# Interface edits in a minibinder against a resolvase-type recombinase

The target was a protein from Eubacteriales containing a resolvase/invertase-type recombinase catalytic domain, and the sequence used may represent only one domain of it. The site combined a helical surface with neighbouring loops and carried both hydrophobic and charged side chains.

Target sequence: MNTCRMNIYSNYKNENVAIYAKKSSEKENVNEHIMGKVTWMKMEIEEFGVNILEFVDSHTKGEYKEINKLIELVKKSEIKAILIWDFADIPTEIVEILVDECSKRDVYLNGFLTTINTKEII

Starting binder, 69 residues: DDEFIEELIDEAQEGFRAFGINYTREELRAVVLAALPEARRLGLSSAEARQALRVAMRELFKEQFFRNR

All structures and effects on binding described here came from a structure prediction model, not from laboratory tests.

The starting binder engaged the target mainly through helices 1 and 3. Helix 1 lay along the target helix bearing Gly36, Trp40 and Met43, while helix 3 reached target Trp40, Glu44, Trp85, Phe112 and Leu113. Each mutant was made from, and compared with, the best design so far, termed the parent.

## Helix 1 and the loop before helix 3

The first edit was Gly15→Leu in binder helix 1, where the glycine backbone formed a hydrogen bond to target Trp40. Here the edit sharply lowered predicted binding, and it was discarded. The mutant could not be placed on the target with confidence. Having no side chain, glycine lets helices approach closely, and leucine probably demanded space that was not available.

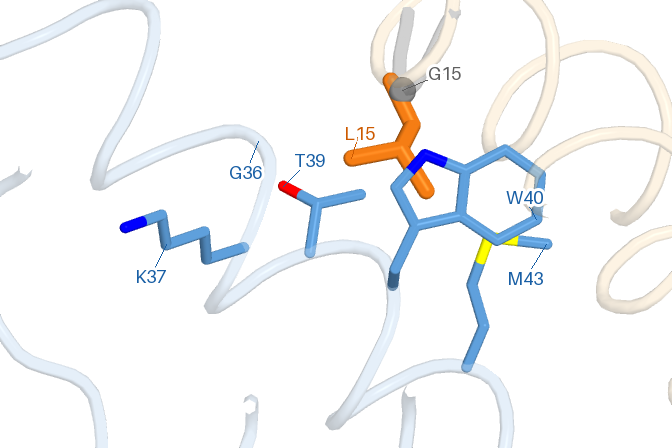
Binder Gly15→Leu, with the old residue in gray, the new side chain in orange and target Gly36, Lys37, Thr39, Trp40 and Met43 in blue. Only one of the repeated predictions is pictured each time, with dashes for its possible hydrogen bonds; the description keeps to bonds found in a majority of the models.

Leu44→Asp altered a binder loop residue that had no stable contact with the target. Predicted binding stayed about where it was, and the parent was retained. The aspartate also made no lasting contact, suggesting that this position lay too far from the target for its charge to matter.

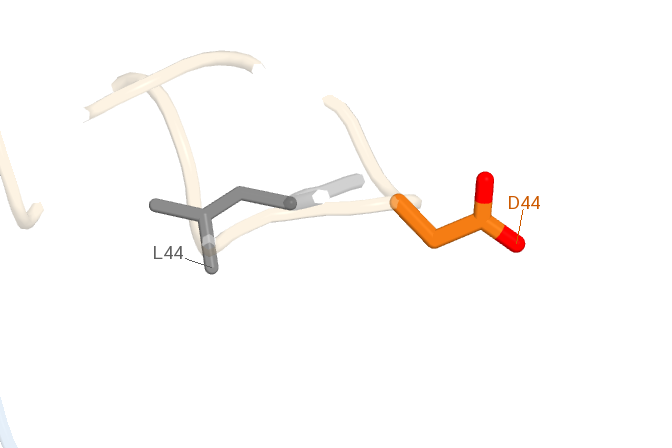
The Leu44→Asp edit in the binder loop.

## Helix 3 and the target's N-terminal segment

Gln51→Asn shortened a helix 3 side chain that rested against target Asn7. The sequence containing this edit was predicted to bind more tightly and became the parent. Asn51 kept the packing and added hydrogen bonds to target Asn7 and the backbone of target Arg5. Binder Glu48 also gained contact with target Met6, and binder Arg54 with target Glu44. The same amide on a shorter arm apparently sat at a better distance for hydrogen bonding.

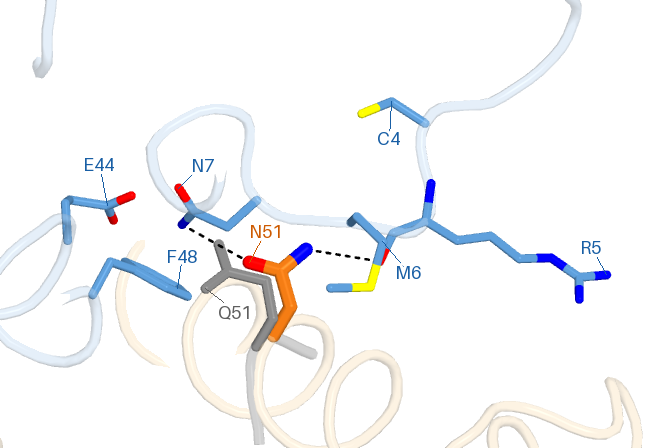
Binder Gln51→Asn with target Arg5, Met6, Asn7 and Glu44.

## Helix 1 along the Trp40 helix

The next mutant carried Phe19→Asp/Glu48→Asp. Binder Phe19 lay against target His33, Gly36, Lys37, Trp40 and Trp85, while binder Glu48 touched target Arg5 and Met6. Binding was modelled for the pair, which hurt it severely, and neither edit was kept. No reliable binding arrangement emerged. Burying a carboxylate among tryptophans is costly and was the likelier cause, although the two edits were not separated.

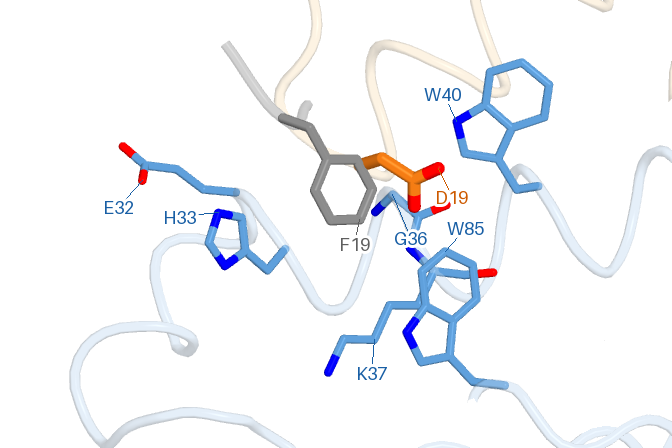
Binder Phe19→Asp with target His33, Gly36, Lys37, Trp40 and Trp85.

Phe19→Leu alone replaced the ring in that same pocket with a branched hydrophobic side chain. With this edit, predicted binding to the target got far worse, and the parent stood. The complex no longer had a well-defined geometry. Hydrophobicity alone thus seemed insufficient, and the pocket probably required the size and flat face of the ring.

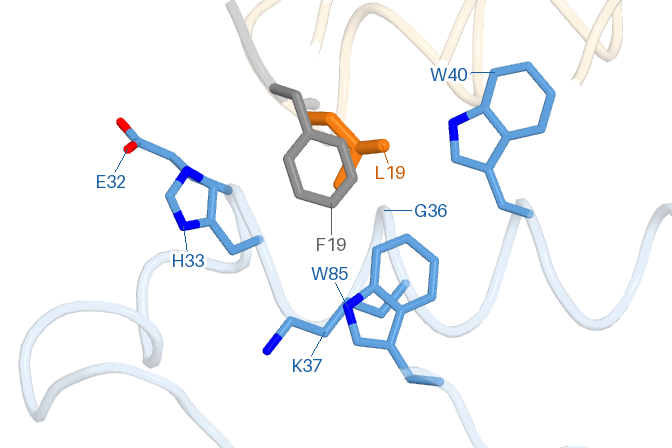
Binder Phe19→Leu with target His33, Gly36, Lys37, Trp40 and Trp85.

Gly15→Phe placed an aromatic ring at the binder position whose backbone bonded to target Trp40. As far as predicted binding went, the edit was highly detrimental and was dropped. No dependable placement was found. Since aliphatic and aromatic replacements fared alike, bulk at this point of close approach was the likely problem.

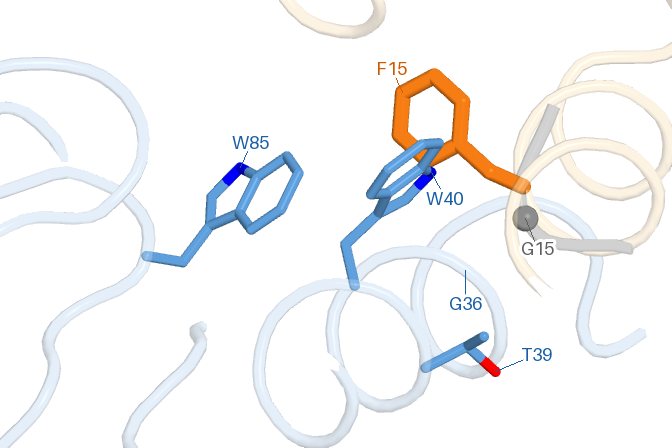
Binder Gly15→Phe with target Gly36, Thr39, Trp40 and Trp85.

Glu11→Arg reversed the charge of a helix 1 residue that touched target Met43 and lay near the negatively charged target Glu46. Here the edit raised predicted binding, and it joined Asn51 in the parent. Arg11 preserved the Met43 contact and formed a salt bridge with Glu46, while binder Lys62 gained a hydrogen bond to the backbone of target Phe112. The gain plausibly came from turning repulsion into attraction while keeping a side chain long enough to lie against methionine.

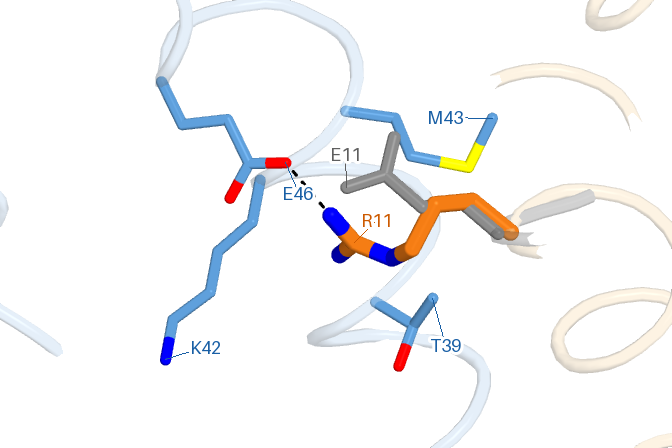
Binder Glu11→Arg with target Thr39, Lys42, Met43 and Glu46.

## The hydrophobic patch and its margins

Phe61→Asp replaced a helix 3 ring that contacted target Trp40, Trp85 and Phe112. Predicted binding went down steeply, and the edit was rejected. The mutant had no trustworthy position on the target. Aspartate presumably removed the aromatic packing and also put a charge where water could not readily reach it.

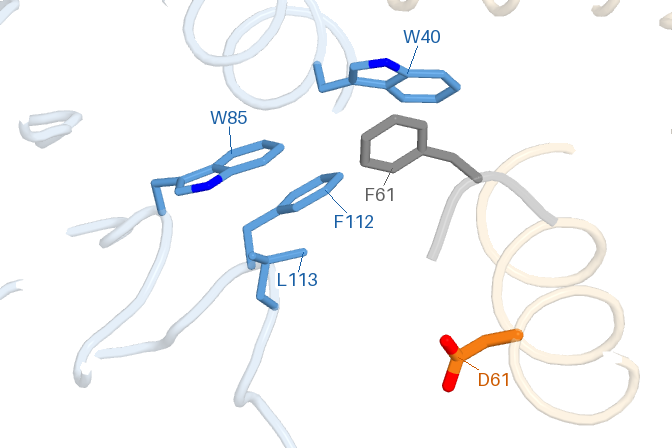
Binder Phe61→Asp with target Trp40, Trp85, Phe112 and Leu113.

Ala18→Gly trimmed a helix 1 residue that only grazed target Glu32, His33 and Gly36. The sequence containing it was predicted to bind about as tightly as the parent, which was kept. Gly18 grazed the same residues. Binder Glu14 gained contact with target Thr39, whereas binder Phe19 lost contact with target His33. The alanine methyl group appeared to contribute little.

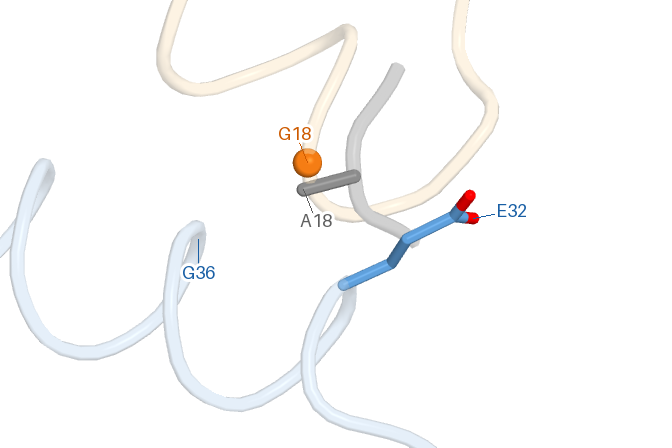
Binder Ala18→Gly with target Glu32 and Gly36.

Phe65→Val changed a residue near the end of helix 3 that leaned on target Leu113. Binding was computed for this edit, which hurt it greatly, so the parent was unchanged. Val65 made no persistent target contact, and the hydrogen bond from binder Lys62 to target Phe112 disappeared. Valine was probably too short to reach the target loop, and its branching near the backbone may also have suited the helix poorly.

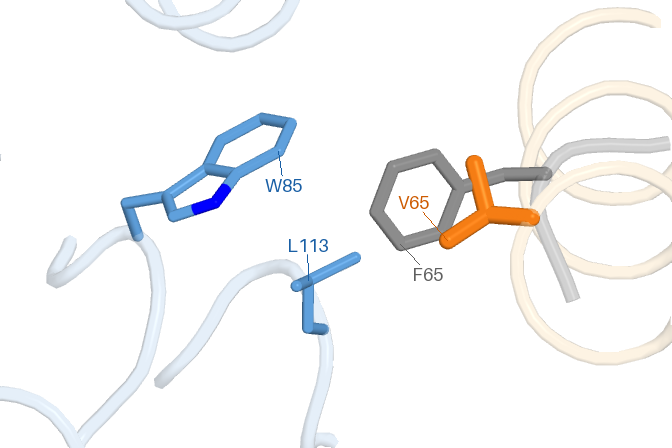
Binder Phe65→Val with target Trp85 and Leu113.

Ala12→Ile/Phe66→Trp enlarged two binder residues. Ala12 in helix 1 lightly brushed target Trp40 and Met43, and Phe66 in helix 3 rested on target Leu113. For this pair, predicted binding got worse, and neither edit was carried forward. Both new residues kept the same partners, but binder Met57 lost its contact with target Trp40. Added bulk may have disturbed the packing around that tryptophan, though the loss could not be assigned to either edit.

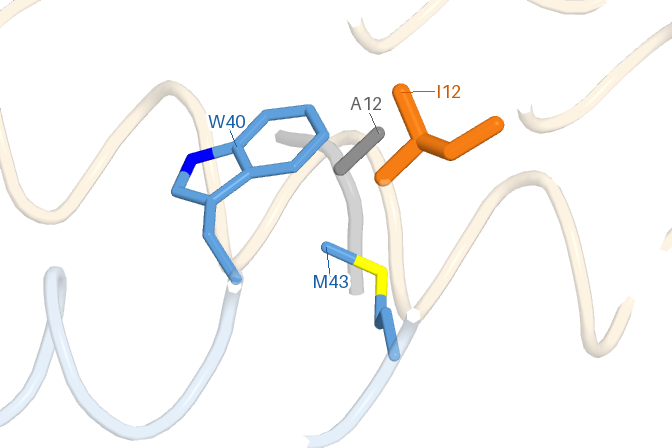
Binder Ala12→Ile with target Trp40 and Met43.

Phe4→Trp/Ala18→Gln altered two helix 1 residues with only marginal contacts, Phe4 to target Glu47 and Ala18 to target Glu32, His33 and Gly36. In terms of predicted binding, the pair was beneficial, and both edits entered the parent. Trp4 had no stable target contact, whereas Gln18 lay against target Met35 and Gly36 and formed a hydrogen bond to target Thr39. Binder Arg54 gained a salt bridge with target Glu44 but lost its hydrogen bond to the backbone of target Met43. Packing was also lost between binder Glu48 and target Met6, and between binder Asn51 and target Asn7. The reach and polar tip of glutamine offered a plausible explanation, but neither edit was examined alone.

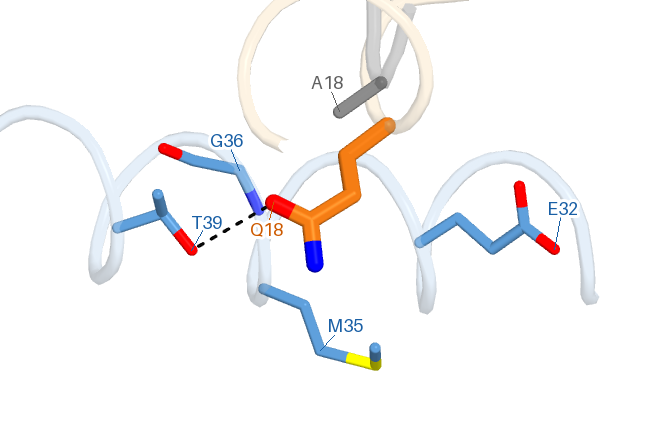
Binder Ala18→Gln with target Glu32, Met35, Gly36 and Thr39.

## The pocket beside target Trp40 and Trp85

Gln18→Ala/Phe19→Leu changed adjacent binder residues, the first contacting target Met35, Gly36 and Thr39 and the second filling the pocket beside target Trp40 and Trp85. Here the edits greatly lowered predicted binding and were discarded. The binder's placement became uncertain. The earlier leucine mutant pointed to position 19, although losing the glutamine contacts may have contributed.

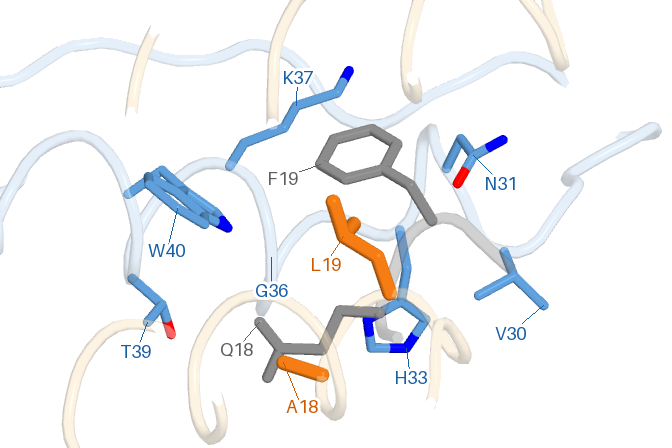
Binder Gln18→Ala/Phe19→Leu with target His33, Gly36, Lys37, Thr39 and Trp40.

Phe19→Leu was then made alone, leaving Gln18 in place and removing the ring that touched target His33, Gly36, Lys37, Trp40 and Trp85. Predicted binding again went far down, and the parent was retained. No convincing complex formed in the model. The edits adopted at binder positions 4, 11 and 18 evidently could not compensate for the ring.

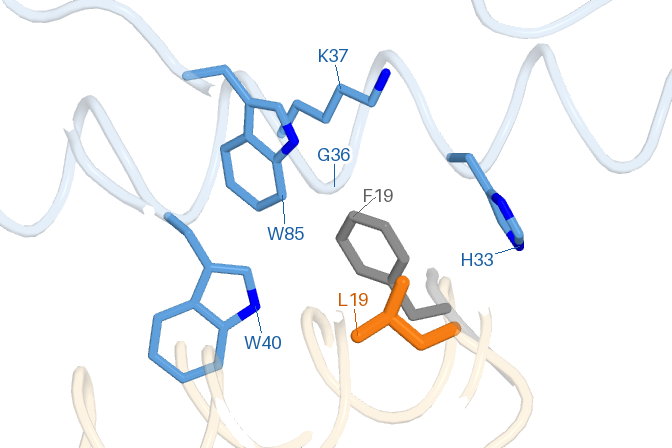
Binder Phe19→Leu with target His33, Gly36, Lys37, Trp40 and Trp85.

Phe19→Leu/Glu59→Asp paired the same pocket edit with a change to a helix 3 residue lacking any consistent target contact. The sequence containing both was predicted to bind much more loosely and was set aside. Its contacts could not be assigned reliably. Leucine at position 19 was enough to account for the result, leaving the effect of Asp59 unknown.

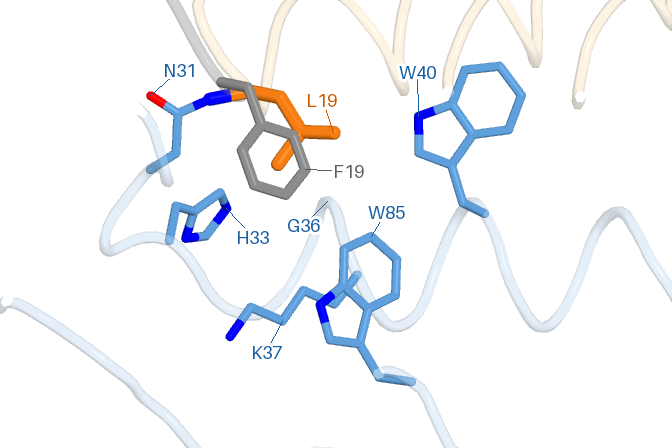
Binder Phe19→Leu with target Asn31, His33, Gly36, Lys37, Trp40 and Trp85.

Phe19→Gln/Phe61→Arg replaced two binder rings that both contacted target Trp40 and Trp85, with Phe61 also reaching target Phe112. Binding was modelled for the combination, which hurt it severely, and the edits were not kept. The mutant found no well-supported orientation. Glutamine and arginine can stack against tryptophan, but these flexible, polar side chains probably could not replace closely fitted rings. Their separate effects were not resolved.

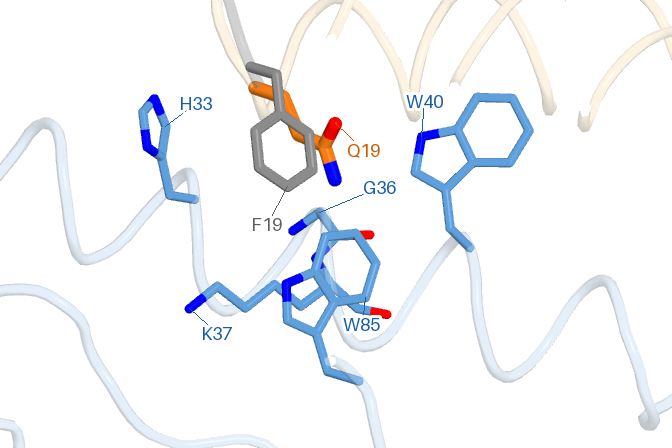
Binder Phe19→Gln with target His33, Gly36, Lys37, Trp40 and Trp85.

## The whole interface

The best design carried Phe4→Trp/Glu11→Arg/Ala18→Gln/Gln51→Asn. It was predicted to bind far better than the starting binder, and its interface was modelled with confidence.

Final binder sequence: DDEWIEELIDRAQEGFRQFGINYTREELRAVVLAALPEARRLGLSSAEARNALRVAMRELFKEQFFRNR

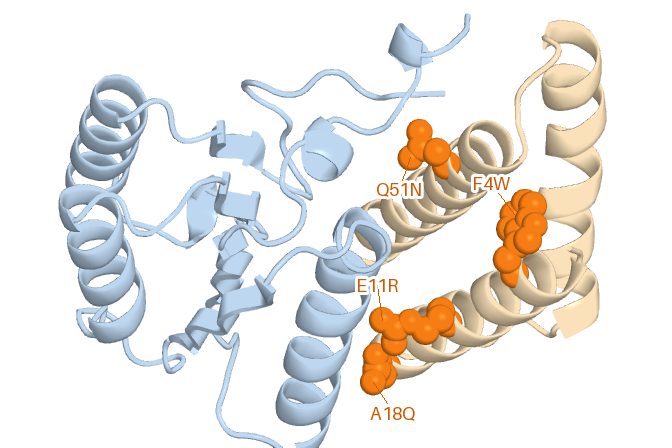
The final complex, with the target in pale blue, the binder in pale orange and side chains that differ from the start as orange spheres.

The predictions favored a binder built around target Trp40 and Trp85. Phenylalanines at binder positions 19 and 61 carried this core, with glycine at position 15 apparently allowing close approach and Phe16 and Met57 also covering target Trp40. Binder Phe65 extended the hydrophobic surface across target Trp85 and Leu113, with Phe66 beside it.

Around the core, the predictions favored polar side chains of matching charge and length: arginine at binder position 11 facing target Glu46, and asparagine at 51 bonding to target Asn7. Glutamine at 18, reaching target Thr39, was favored together with Trp4. Positive charge also met the target's other acidic residues in the final model, where binder Arg17 paired with target Glu32, and binder Arg54 and Arg58 with target Glu44.

Aspartate at binder position 44 and glycine in place of Ala18 made little predicted difference. The changes to avoid, according to the predictions, were bulky residues at position 15, leucine or polar residues at 19, charge at 61, a short side chain such as valine at 65, negative charge at 11, and enlarging positions 12 and 66 together.